# Mutations in a nanobody designed against a DUF4873 domain-containing protein

Target, a DUF4873 domain-containing protein from Actinomycetes (possibly a single domain): MSRVPTTATTQRPHDDGYFGPATVVAGGREFTVTVRLRGYFQPIDGRYHWYGRITRHPELAAALGDERAATLIRTPHGEARGELSEPDLWERYRVMGTGRPPYPVDTAVPE

Starting nanobody (VHH): QVQLQESGGGLVQPGGSLRLSCAASGTGSLSDLLGWYRQAPGKERELVASILDIDSIDYAESVEGRFTISRDNVKNTLYLQMNSLKPEDTAMYYCRDFRTNSWGQGTQVTVSS

The site consists of target strands and a loop bearing Gly27 and Gly28, with hydrophobic Val25 and Leu72 among charged Glu30, Arg74, Glu79 and Arg81. Numbering is sequential along each chain and follows no antibody scheme. In the starting binder, Leu52 in CDR2 and Phe98 in CDR3 cover the hydrophobic pair. Binder Asp32 and Asp53 form salt bridges with target Arg81, while binder Arg96 and Arg99 pair with target Glu30 and Glu79, respectively.

All structures and effects described here come from computational prediction, and none is measured. Each variant is built on the current lead, initially the starting design, and compared with it.

## 1. Positions 50 and 98

With arginine in place of Ser50 and leucine in place of Phe98, predicted binding is reduced. In the lead, CDR2 Ser50 only grazes target Val25, whereas Phe98 lies against target Val25 and Leu72 and makes a backbone hydrogen bond to Arg74. The variant has no reliably modelled pose, and the effects of the two mutations cannot be separated.

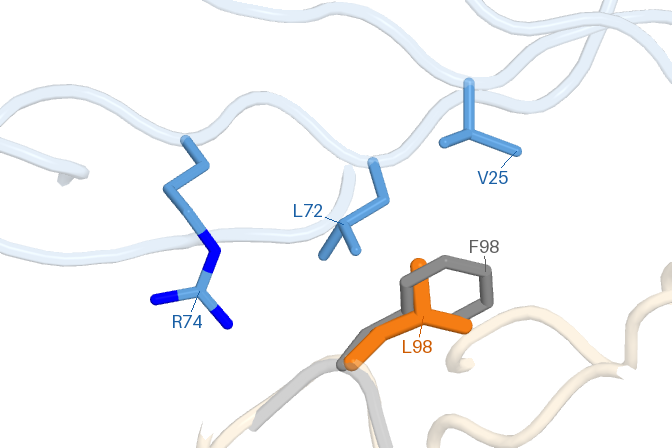
Leucine (new, orange) in place of Phe98 (old, gray), overlaid on the earlier pose, with target Val25, Leu72 and Arg74 in blue. Each close-up shows one of several predicted models, with close polar atoms joined by dashes; the discussion ignores those that don't recur across predictions.

## 2. Position 100

Isoleucine in place of Thr100 leaves predicted binding essentially unchanged. This CDR3 threonine has only marginal contact with target Arg74, so there may be little to lose. The variant's placement is uncertain, and the starting design remains the lead.

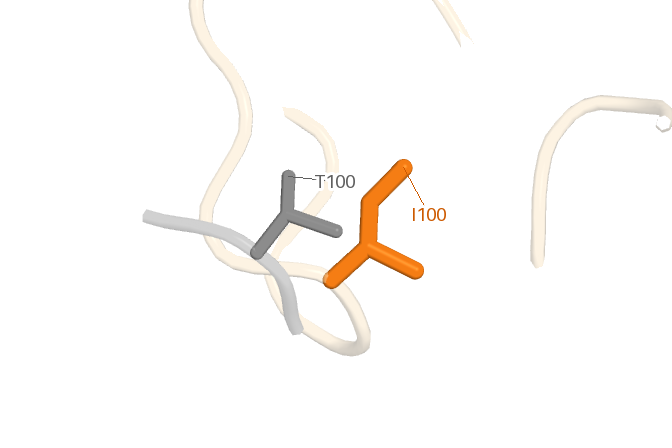
Isoleucine in place of Thr100, with no target residue near enough to be drawn.

## 3. Position 32

Glycine in place of Asp32 reduces predicted binding. The CDR1 aspartate pairs with target Arg81, which glycine cannot do. Losing the charge or loosening the loop could be responsible, although there is no dependable model of the new complex.

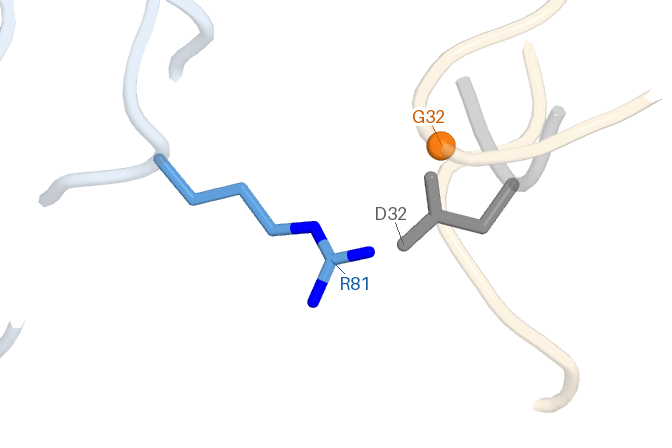
Glycine in place of Asp32, overlaid on the earlier pose, with target Arg81.

## 4. Positions 98 and 100

Leucine in place of Phe98, together with serine in place of Thr100, improves predicted binding. Leu98 keeps the packing against target Leu72 and the backbone hydrogen bond to Arg74 but gives up Val25. Ser100 makes no persistent contact with the target.

These contacts do not explain the gain, and neither mutation can be credited alone. Because Leu98 also appears in variant 1, the loss there may stem from Arg50. Both Leu98 and Ser100 are carried forward in the new lead.

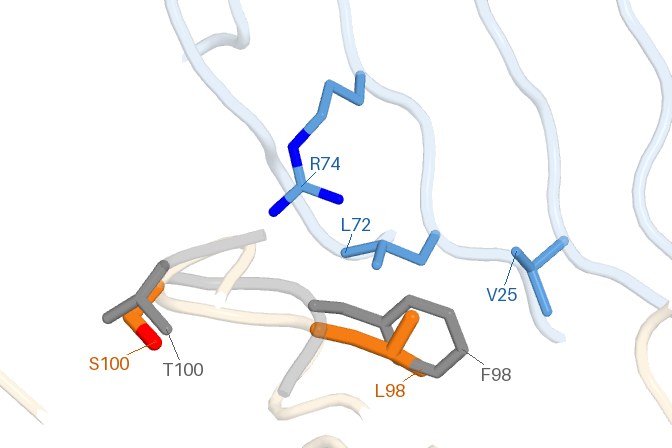
Leucine in place of Phe98 and serine in place of Thr100, with target Val25, Leu72 and Arg74.

## 5. Positions 58 and 98

With serine in place of Asp58 and tryptophan in place of Leu98, predicted binding is greatly reduced. In the current lead, CDR2 Asp58 rests against target Gly27 and Leu98 against target Leu72. The indole ring may be too bulky here, but the variant cannot be placed reliably, and the loss of Asp58 may also matter.

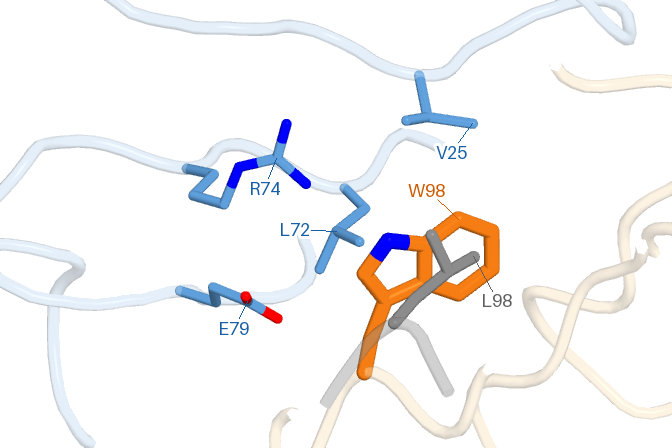
Tryptophan in place of Leu98, with target Val25, Leu72, Arg74 and Glu79.

## 6. Position 98

Valine in place of Leu98 sharply reduces predicted binding. No credible pose emerges. Valine is shorter than leucine and branches next to the backbone, so it may fall short of target Leu72 or disturb the backbone hydrogen bond to Arg74. Hydrophobicity alone appears insufficient at this position.

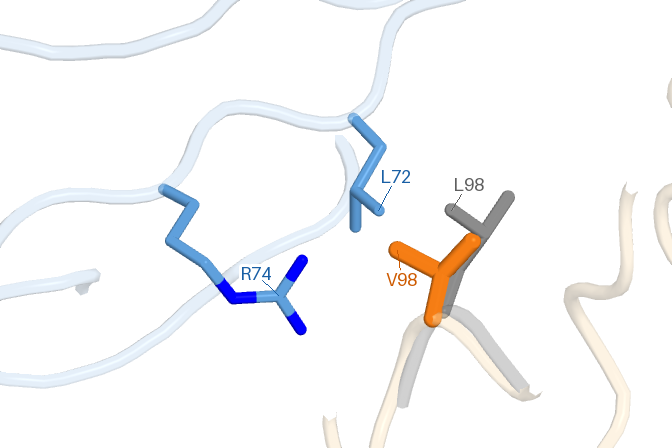
Valine in place of Leu98, overlaid on the earlier pose, with target Leu72 and Arg74.

## 7. Position 53

With phenylalanine in place of Asp53, predicted binding is reduced. The mutation removes the CDR2 carboxylate that pairs with target Arg81. The ring's own contacts are uncertain, and it seemingly fails to make up for the salt bridge.

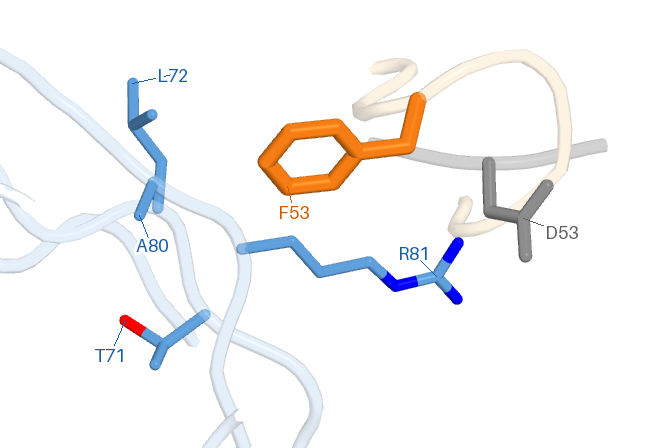
Phenylalanine in place of Asp53, with target Thr71, Leu72, Ala80 and Arg81.

## 8. Position 33

Alanine in place of Leu33 greatly improves predicted binding. In the current lead, this CDR1 leucine only brushes target Leu72 and Arg81, and alanine retains just a faint contact with Leu72. The gains lie elsewhere: binder Leu52 now reaches target Ala70, and binder Leu98 reaches target Val25.

A plausible reading is that Leu33 takes up room while contributing little, so trimming it lets the neighbouring loops settle onto the strands. This variant becomes the lead.

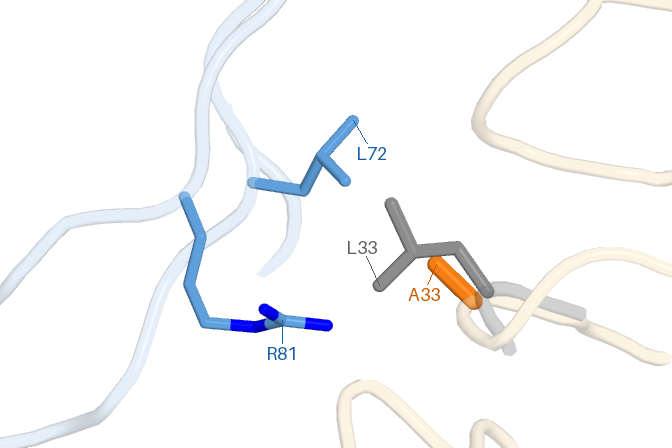
Alanine in place of Leu33, with target Leu72 and Arg81.

## 9. Position 32

Serine in place of Asp32 strongly reduces predicted binding. A neutral hydroxyl cannot reproduce the salt bridge to target Arg81, and the complex is no longer modelled with confidence. Since serine and glycine both fare poorly, loss of the carboxylate is a likelier common cause than glycine's flexibility.

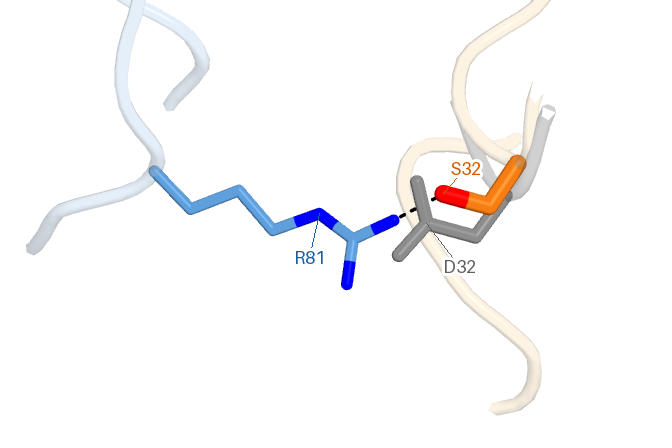
Serine in place of Asp32, with target Arg81.

## 10. Positions 58 and 98

Serine in place of Asp58 and tryptophan in place of Leu98, now combined with Ala33, greatly reduce predicted binding. The replaced residues contact target Gly27 and the Val25–Leu72 patch, respectively, and the new arrangement is undetermined. Any room freed at binder position 33 does not rescue this pair.

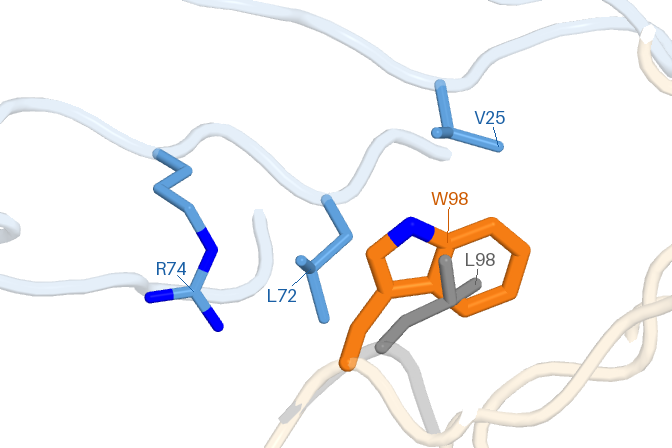
Tryptophan in place of Leu98, overlaid on the earlier pose, with target Val25, Leu72 and Arg74.

## 11. Positions 56 and 98

With alanine in place of Ser56 and isoleucine in place of Leu98, predicted binding is much reduced. CDR2 Ser56 scarcely meets target Ala70, while Leu98 covers target Val25 and Leu72. Isoleucine shares valine's branching near the backbone, which casts suspicion on position 98. However, the pose is unreliable and a contribution from Ala56 cannot be excluded.

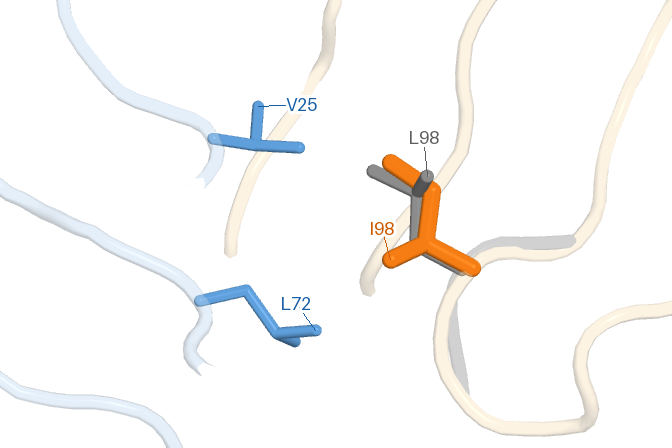
Isoleucine in place of Leu98, overlaid on the earlier pose, with target Val25 and Leu72.

## 12. Positions 50 and 100

Aspartate in place of Ser50 and proline in place of Ser100 together reduce predicted binding severely. Both serines make only glancing contacts, the first with target Val25 and Gly28 and the second with target Arg74. A charge beside a nonpolar surface could be costly, as could a proline constraining CDR3, but no trustworthy pose distinguishes these possibilities.

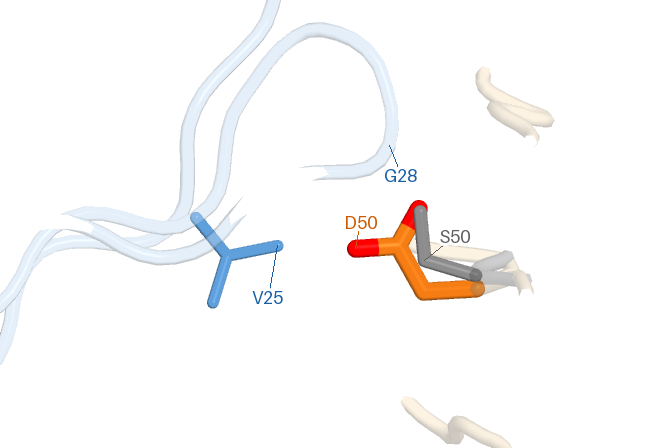
Aspartate in place of Ser50, overlaid on the earlier pose, with target Val25 and Gly28.

## 13. Position 52

With isoleucine in place of Leu52, predicted binding is about the same. Ile52 still meets target Val25 and Thr71, loses Ala70, and exchanges the backbone hydrogen bond to Arg81 for packing against that residue. Binder Ala33 and Asp53 gain packing against target Leu72 and Arg81, respectively. Gains and losses appear to balance, and the lead keeps Leu52.

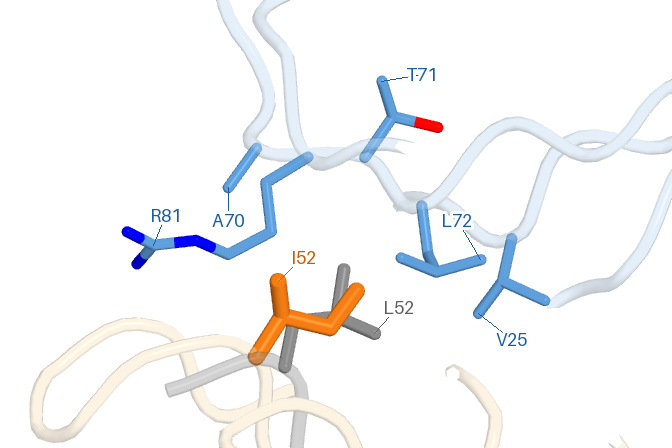
Isoleucine in place of Leu52, with target Val25, Ala70, Thr71, Leu72 and Arg81.

## 14. Position 53

Phenylalanine in place of Asp53, this time alongside Ala33, greatly improves predicted binding. Where aspartate pairs with target Arg81, the ring lies across target Ala70, Thr71, Leu72 and Arg81, and binder Ala33 now packs against Leu72. In exchange, binder Asp32 also loses its salt bridge, and binder Leu52 loses both its contact with target Ala70 and its backbone hydrogen bond to Arg81.

The same mutation is unfavorable in variant 7, which differs only in having Leu33. Its effect therefore depends on position 33, perhaps because alanine leaves room for the ring to seat well enough to outweigh the lost polar contacts. Phe53 is carried forward in the new lead.

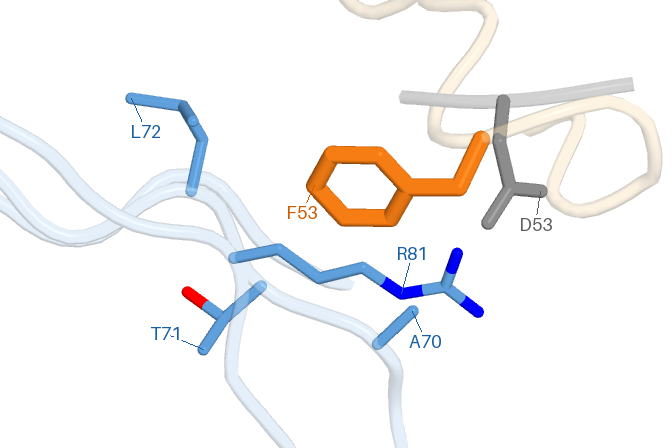
Phenylalanine in place of Asp53, with target Ala70, Thr71, Leu72 and Arg81.

## 15. Positions 50 and 52

With threonine in place of Ser50 and proline in place of Leu52, predicted binding is sharply reduced. In the current lead, Ser50 just reaches target Gly28, and Leu52 sits against target Val25 and Thr71. Proline could remove that packing and distort CDR2 next to Phe53, although the pose is uncertain and threonine may share responsibility.

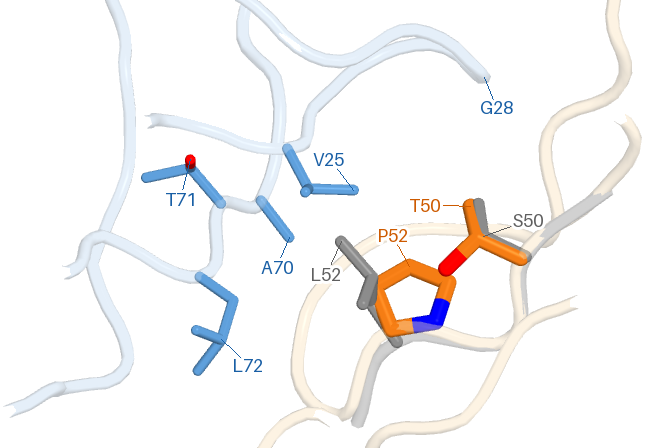
Proline in place of Leu52 and threonine in place of Ser50, overlaid on the earlier pose, with target Val25, Gly28, Ala70, Thr71 and Leu72.

## 16. Position 53

Glutamate in place of Phe53 greatly reduces predicted binding. An acid could in principle pair with target Arg81, but no convincing complex is modelled. The result suggests that, with Ala33 present, broad aromatic packing across the target strands is worth more than a complementary charge.

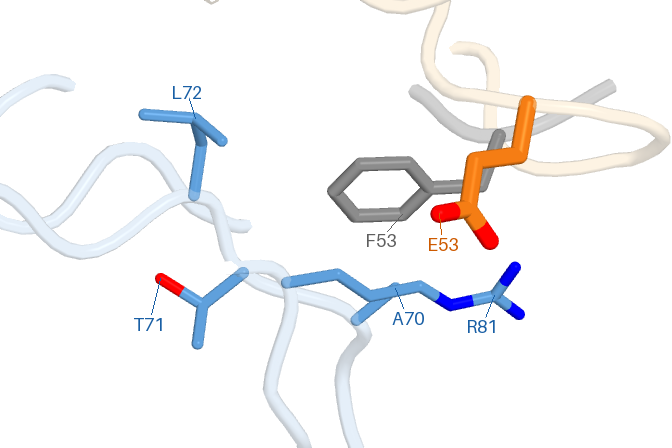
Glutamate in place of Phe53, overlaid on the earlier pose, with target Ala70, Thr71, Leu72 and Arg81.

## 17. Positions 52 and 53

Tyrosine in place of Leu52 and leucine in place of Phe53 strongly reduce predicted binding. The original pair covers target Val25, Ala70 to Leu72, and Arg81, whereas reversing the aliphatic and aromatic order yields no dependable pose. Tyrosine may crowd position 52, leucine may underfill position 53, or both.

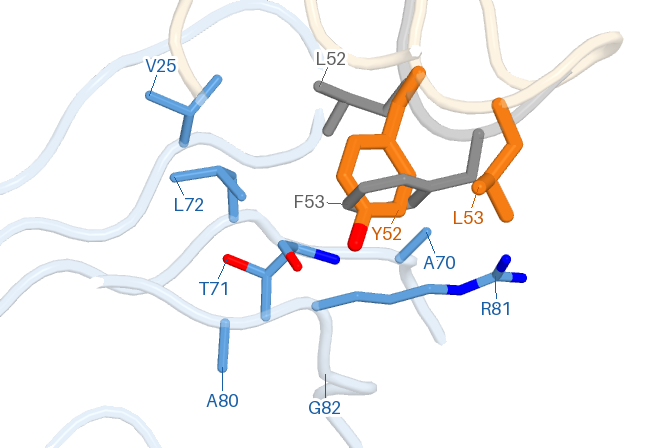
Tyrosine in place of Leu52 and leucine in place of Phe53, overlaid on the earlier pose, with target residues including Val25, Ala70, Thr71, Leu72 and Arg81.

## 18. Positions 50 and 98

With glutamine in place of Ser50 and asparagine in place of Leu98, predicted binding is reduced. The binder adopts a different pose, in which Gln50 hydrogen-bonds to target Tyr40 and Asn98 packs against it. Position 98 no longer engages target Val25, Leu72 or Arg74. A polar amide probably suits the hydrophobic patch poorly, though either mutation could drive the shift. Neither is retained.

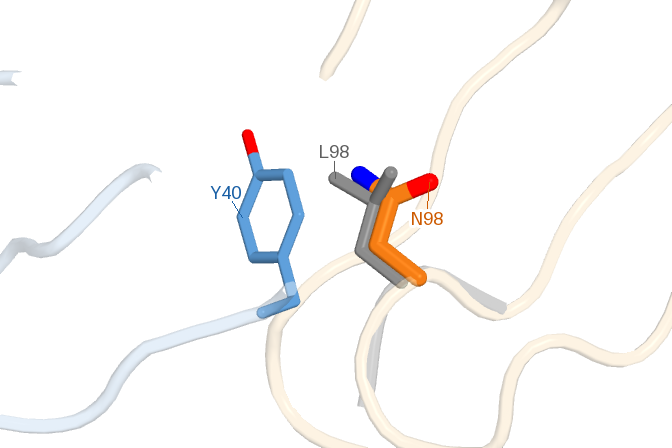
Asparagine in place of Leu98, with the earlier binder overlaid on the new pose and target Tyr40 shown.

## The final design and the target's preferences

The best design overall is variant 14, whose predicted binding is greatly improved over the start and whose interface is modelled with confidence. It carries alanine in place of Leu33, phenylalanine in place of Asp53, leucine in place of Phe98 and serine in place of Thr100.

Final sequence: QVQLQESGGGLVQPGGSLRLSCAASGTGSLSDALGWYRQAPGKERELVASILFIDSIDYAESVEGRFTISRDNVKNTLYLQMNSLKPEDTAMYYCRDLRSNSWGQGTQVTVSS

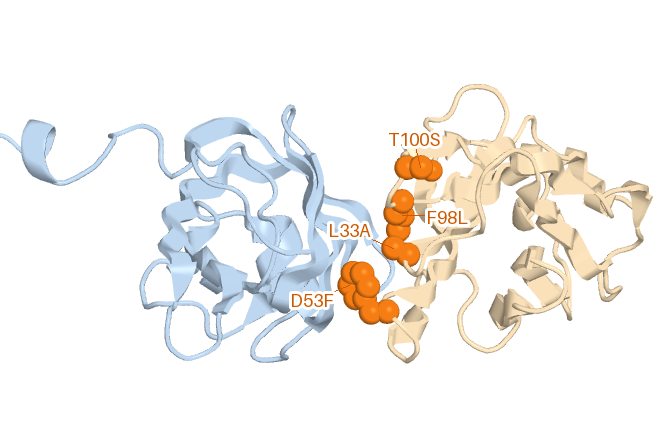
The final complex, with the target in pale blue, the binder in pale orange and side chains that differ from the start as orange spheres.

The predictions favor closely fitted hydrophobic cover over target Val25 and Ala70 to Leu72. On the binder, this means leucine at 98, leucine at 52 (isoleucine is comparable alongside Asp53), and phenylalanine at 53 paired with a small residue, alanine, at 33.

Polar contacts surround this core. Binder Tyr37 and Arg96 engage target Glu30, binder Arg99 pairs with target Glu79, and binder Leu98 and Arg99 make backbone hydrogen bonds to target Arg74. At the edges, binder Leu47 and Asp58 rest on target Gly27 to Arg29, and binder Asn101 on target Arg74. The individual worth of these surrounding contacts is untested.

The predictions disfavor leucine at 33 compared with alanine, valine at 98, and an acid in place of the seated Phe53. Replacing Asp32 is also unfavorable while it pairs with target Arg81. On the weaker evidence of paired mutations, they further argue against tryptophan, isoleucine or asparagine at 98, proline or tyrosine at 52, and side chains larger than serine at 50.